# Reshaping a minibinder against a minor capsid component

The binder covers a mostly helical surface of its target, a minor capsid component, where hydrophobic side chains and tyrosines lie among charged residues. It is 71 residues long and makes contact mainly through its second helix. All structures and binding outcomes here are computed predictions, not measurements.

Target: MSVSSYDELNIRPNNHRSEPYKEYFSKMSISDKEKQERIAFSQKMEEVVLYILALIEITIENGETKREYIQTQFYDKYLDVIASYMLIDTYIKQYALSVTKQIIDATFERFSSEDKSITDDYYLSNDRAMFISECEANSILNYRQYSKAVKAGKTKKKWIDVGDKRERKTHIEVGGTTLPISEPFSVGDSLLQFPKDTSLGASADEIVNCRCSIQYS

Starting binder and first lead: MTKKQIILKSLIEFLKILAPYRHEQALKNGYISEDDKLDVDSFYDKDATDEESLISVLAVNLVIMKKYKRR

## 1. What does Lys37Glu do?

The binder's loop residue Lys37 has no steady target contact. Reversing its charge weakens the modelled interaction. The mutant has no reliable pose, which the contacts do not explain.

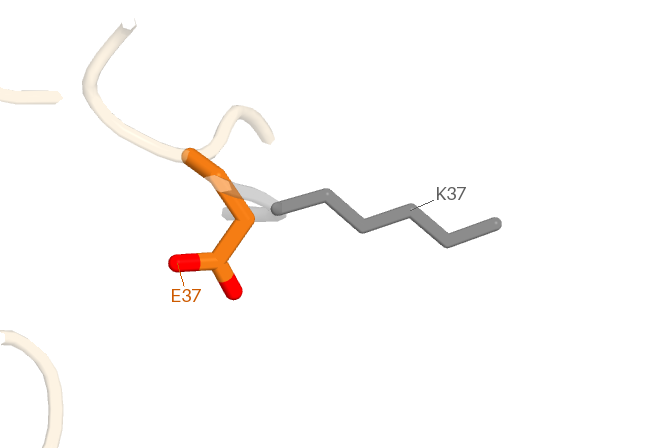
Lys37Glu, with the old side chain gray and the new one orange; target residues, otherwise blue, are too distant to appear. Here and below, any dashes link polar atoms that lie close in one sampled model; the description keeps to bonds found in a majority of the models.

## 2. How does Lys66Gln fare?

Binder Lys66, in the second helix, forms a salt bridge with target Glu57. The predicted interaction gets weaker, and the binder's placement becomes uncertain. Neutral glutamine probably cannot replace the charge pairing.

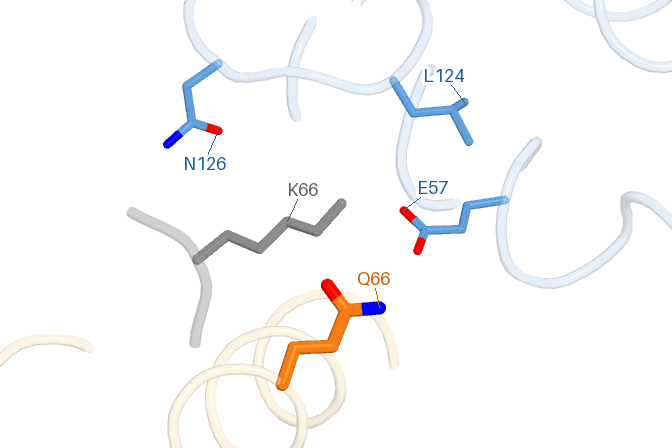
Lys66Gln overlaid on the earlier pose, with target Glu57, Leu124 and Asn126.

## 3. What follows from Asn29His?

Asn29, in the binder's first helix, makes no lasting target contact. The modelled interaction gets stronger, making this mutant the current lead. The pose shifts and His29 hydrogen-bonds to target Glu47, perhaps because histidine reaches farther.

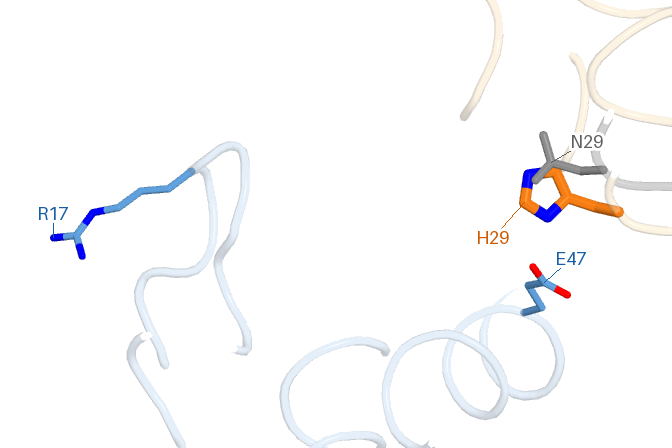
Asn29His with target Arg17 and Glu47.

## 4. What happens with Ser42Pro/Glu51Ala?

The binder's loop residue Ser42 has no steady contact, while its helical Glu51 packs against target Lys66 in a salt bridge. Predicted binding becomes much weaker, with no dependable pose. The lost charge or a proline-constrained loop could be responsible.

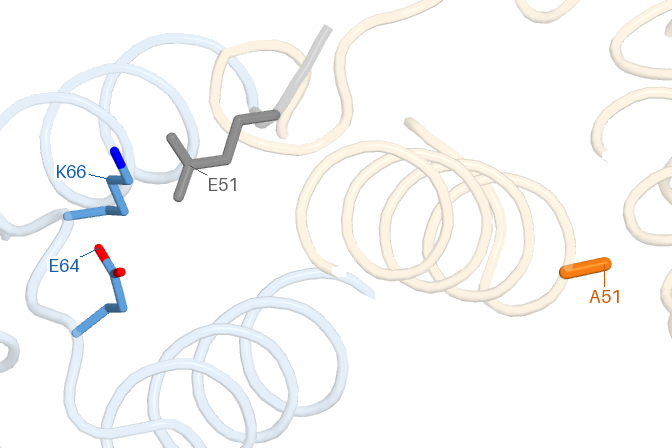
Glu51Ala on the earlier pose, with target Glu64 and Lys66.

## 5. Does Ile55Met make a difference?

Ile55, in the binder's second helix, rests against target Leu55, Thr59 and Lys66. Methionine weakens the computed interaction. It keeps Leu55 and Lys66 but loses Thr59, suggesting that a flexible chain fits less snugly than branched isoleucine.

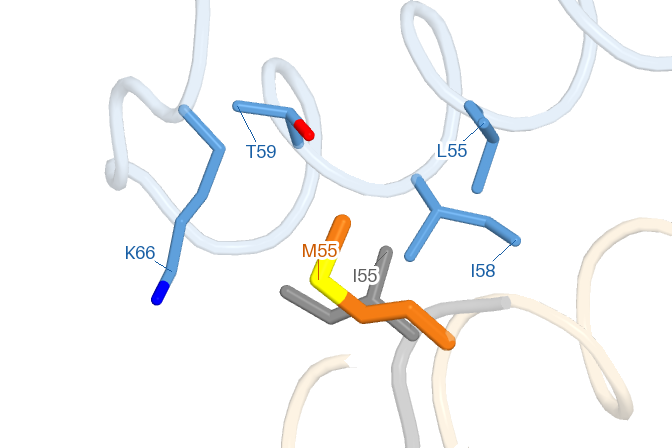
Ile55Met among target Leu55, Ile58, Thr59 and Lys66.

## 6. What comes of Lys28Glu/Val60Lys/Leu62Ile?

Binder Lys28, in the first helix, lacks steady contacts. In the second, Val60 touches target Tyr51, and Leu62 touches target Ala54, Glu57 and Ile58. The modelled interaction is far weaker, and no clear pose emerges. Burying lysine against the tyrosine is a plausible cause, though this mutant does not isolate it.

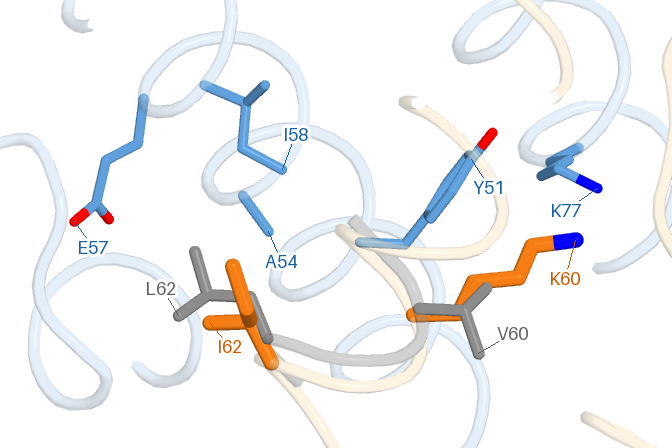
Val60Lys and Leu62Ile on the earlier pose, near target Tyr51, Ala54, Glu57 and Ile58.

## 7. How does Tyr31Asn/Ala59Glu compare?

The binder's loop residue Tyr31 grazes target Glu47, and its helical Ala59 nestles against target Tyr51, Ala54 and Leu55. Predicted binding weakens sharply, leaving the pose unresolved. Glutamate is probably too large and charged for alanine's niche, although Tyr31Asn may contribute.

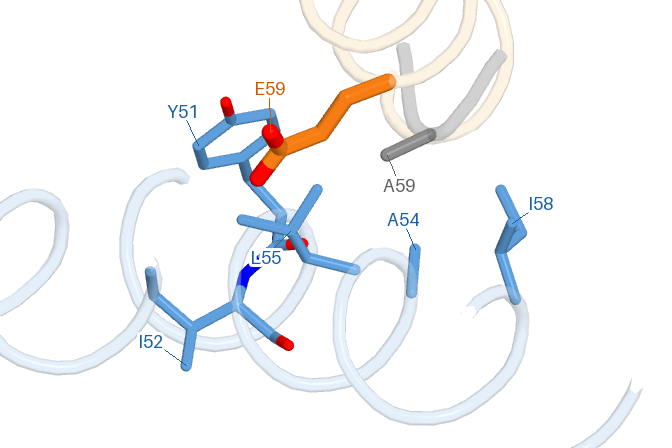
Ala59Glu on the earlier pose, facing target Tyr51, Ala54 and Leu55.

## 8. What does His29Asn/Ala48Ser change?

Binder His29 hydrogen-bonds to target Glu47, and loop residue Ala48 brushes target Tyr69. The modelled interaction gets weaker, without a reliable pose. Losing the histidine's bond would fit the earlier result at position 29, but serine could also matter.

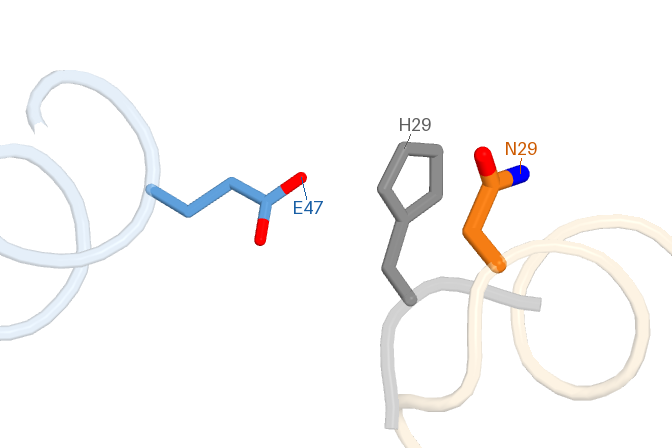
His29Asn on the earlier pose, beside target Glu47.

## 9. What is the effect of Ser56Ala?

From the binder's second helix, Ser56 hydrogen-bonds to target Tyr51 and Tyr69. With alanine, the computed interaction is much weaker and the placement uncertain. Only a hydroxyl is removed, so its bonds to the tyrosines likely anchor the helix.

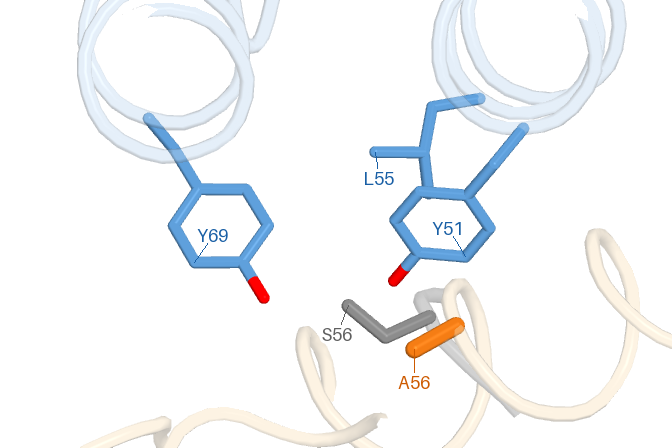
Ser56Ala with target Tyr51, Leu55 and Tyr69.

## 10. Where does His29Leu lead?

This mutant replaces only the binder histidine that bonds to target Glu47. The predicted interaction weakens greatly, and no trustworthy pose remains. Unlike histidine or asparagine, leucine has a nonpolar side chain, which probably suits the nearby carboxylate poorly.

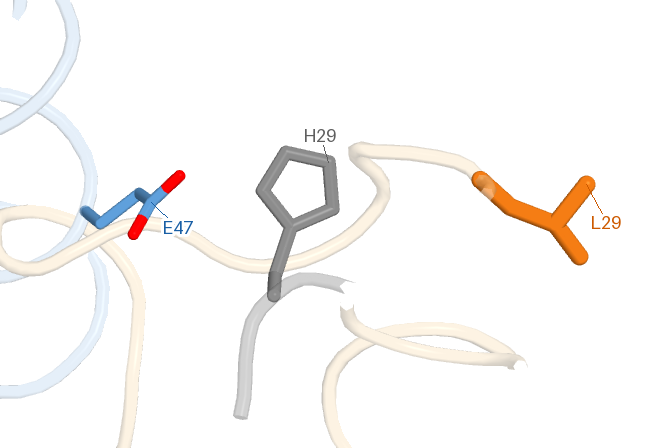
His29Leu on the earlier pose, near target Glu47.

## 11. What happens with Tyr31Phe/Glu51Asp/Leu58Tyr?

Binder Tyr31 skims target Glu47, binder Glu51 pairs with target Lys66, and Leu58 in the second helix just reaches target Ile58. The modelled interaction gets much stronger, and this becomes the current lead.

Tyr58 now packs against target Ile58, Phe31 has no steady contact, and the shorter Asp51 loses the salt bridge. Binder Leu38 and Phe43 gain packing against target Glu47, and binder Ser42 gains a backbone hydrogen bond to target Lys77. Binder Ile55 leaves target Thr59, and binder Ser56 loses its bond to target Tyr69. The larger ring at 58 and closer loop contacts may outweigh the losses, but no single replacement can be credited.

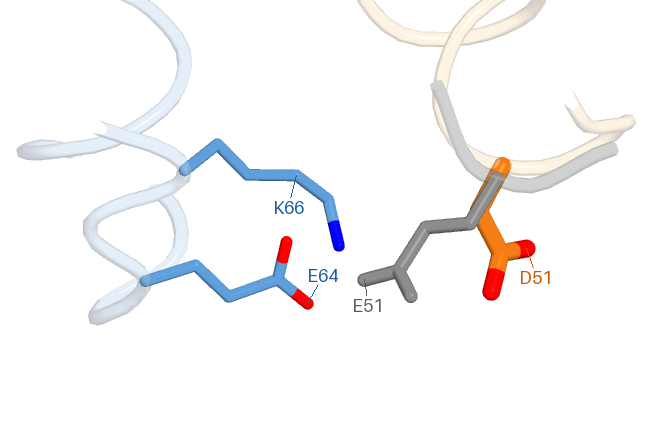
Glu51Asp with target Glu64 and Lys66.

## 12. How does Ile55Leu/Val63Ile fare?

In the binder's second helix, Ile55 touches target Leu55, Ile58, Lys66 and Tyr69, while Val63 touches target Leu50 and Tyr51. The result is a weaker predicted interaction. Those contacts persist, and binder Ile63 and Leu62 add target Ala54 and Ile58, respectively. However, binder Lys67 nears the like-charged target Arg17, and binder Lys66 loses a backbone hydrogen bond to target Asn126, possibly outweighing the extra packing.

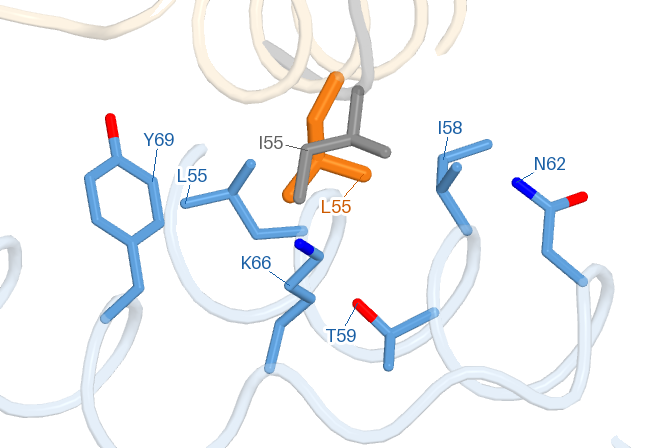
Ile55Leu among target Leu55, Ile58, Lys66 and Tyr69.

## 13. What does Asp35Tyr/Ala59Arg/Arg71Leu do?

In the binder's loops, Asp35 lightly touches target Gln43, and Arg71 grazes target His16 and Arg17. Binder Ala59 sits against target Tyr51, Ala54 and Leu55. Computed binding is far weaker, with no settled pose. Arginine likely overfills alanine's niche, though the loop replacements may share the blame.

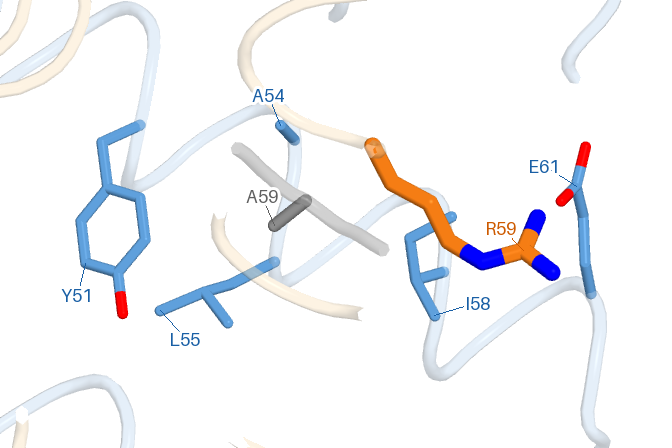
Ala59Arg on the earlier pose, with target Tyr51, Ala54 and Leu55.

## 14. What follows from Asp51Glu/Leu62Ile?

Binder Asp51 scarcely reaches target Lys66, and binder Leu62 lies against target Ala54 and Glu57. Together the replacements strengthen the modelled interaction, and both enter the current lead.

Glu51 restores the salt bridge, presumably through its greater length. Ile62 packs against target Ala54 and Ile58, and binder Ser56 regains its bond to target Tyr69. Either replacement could supply the gain, and Leu62Ile now looks a less likely culprit in the sixth mutant.

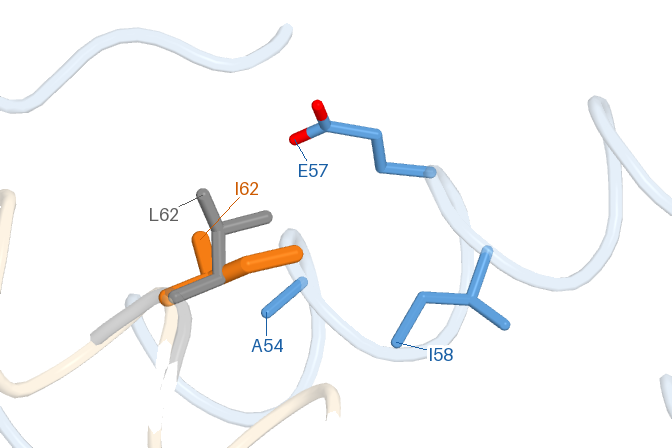
Leu62Ile with target Ala54, Glu57 and Ile58.

## 15. How does Ala59Gly/Lys67Ile compare?

Binder Ala59 still meets target Tyr51, Ala54 and Leu55, while Lys67, farther along the helix, forms a salt bridge with target Glu47. The predicted interaction becomes much weaker and the pose doubtful. Glycine removes packing and can loosen a helix, and isoleucine removes the charge, so either may explain it.

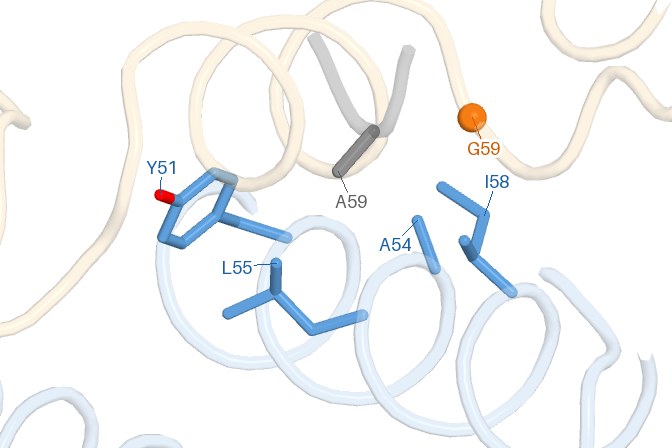
Ala59Gly on the earlier pose, beside target Tyr51, Ala54 and Leu55.

## 16. What comes of Phe43Asn?

The binder's loop residue Phe43 lies against target Glu47 and Tyr51 and makes backbone hydrogen bonds to target Tyr51 and Lys77. Asparagine greatly weakens the modelled interaction, leaving no convincing pose. The ring probably both supplies packing and positions the backbone for those bonds.

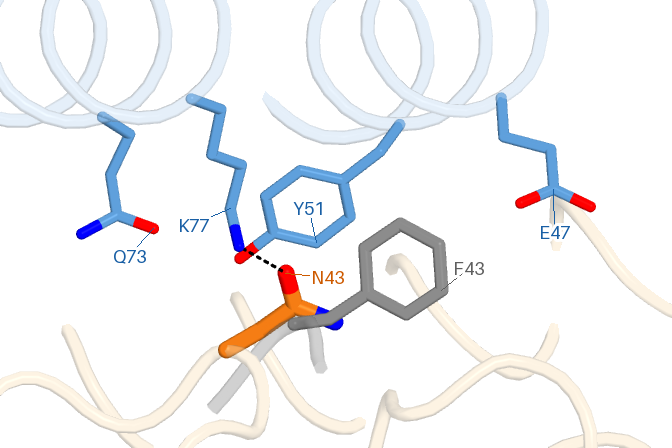
Phe43Asn with target Glu47, Tyr51, Gln73 and Lys77.

## 17. What does Asp35Val/Val60Asp change?

Binder Asp35 brushes target Gln43, and binder Val60 presses against target Tyr51. Predicted binding gets far weaker, and the mutant cannot be placed reliably. As with lysine earlier, a charge at 60 seems ill suited to the aromatic ring, though neither was tested alone.

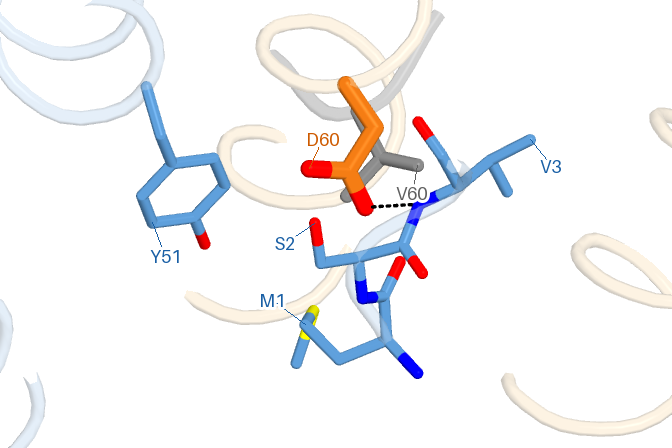
Val60Asp with target Met1, Ser2, Val3 and Tyr51.

## 18. What is the effect of Ser42Tyr/Lys66Ile/Arg71Asn?

Binder Ser42 makes a backbone hydrogen bond to target Lys77, and binder Arg71 skims target Asn15. Binder Lys66 pairs with target Glu57, bonds to the backbone of target Leu124 and makes a backbone hydrogen bond to target Asn126. The computed interaction is much weaker, with no dependable pose. Losing lysine's polar network is a likely cause, consistent with Lys66Gln, but the other replacements may add to it.

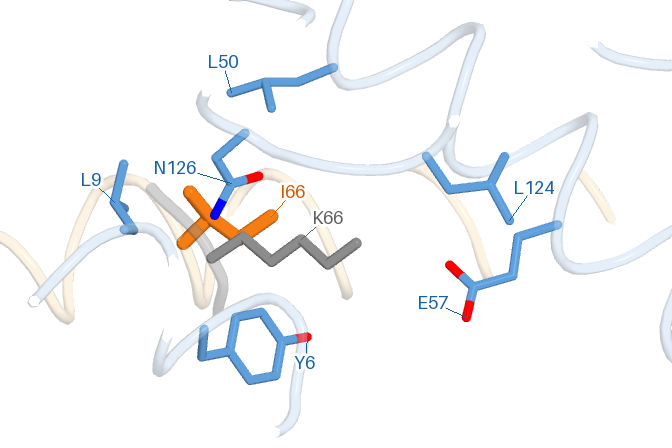
Lys66Ile with target Glu57, Leu124 and Asn126.

## Which design comes out best?

The fourteenth mutant does, carrying Asn29His/Tyr31Phe/Leu58Tyr/Leu62Ile. Its modelled interaction is much stronger than the starting binder's, and its interface is predicted with confidence.

Final binder: MTKKQIILKSLIEFLKILAPYRHEQALKHGFISEDDKLDVDSFYDKDATDEESLISVYAVNIVIMKKYKRR

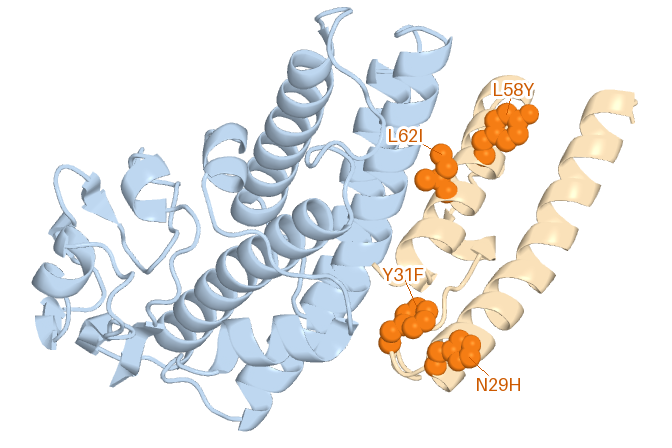
The final complex, with the target pale blue, the binder pale orange and side chains that differ from the start as orange spheres.

## What does this target want from a binder?

The predictions favor a binder helix with a closely fitted hydrophobic face: small Ala59, with Ile55, Val60, Ile62 and Val63, covering the target helix from Leu50 to Ile58. Binder Tyr58 adds aromatic packing, though both it and Ile62 arrive alongside other replacements. Around target Tyr51, the models favor a hydroxyl at binder position 56 and an aromatic ring at loop position 43.

Complementary charges border this face, with binder Glu51, Lys66 and Lys67 meeting target Lys66, Glu57 and Glu47, respectively. Histidine is the preferred residue tried at binder position 29, although its bond to target Glu47 is not among the final contacts.

In the binder, the predictions argue against stripping the hydroxyl from Ser56, the ring from Phe43 or the charge from Lys66, and against leucine at 29, glutamate at 37 or methionine at 55. Less directly, combined mutants warn against charges at 59 or 60 and glycine at 59.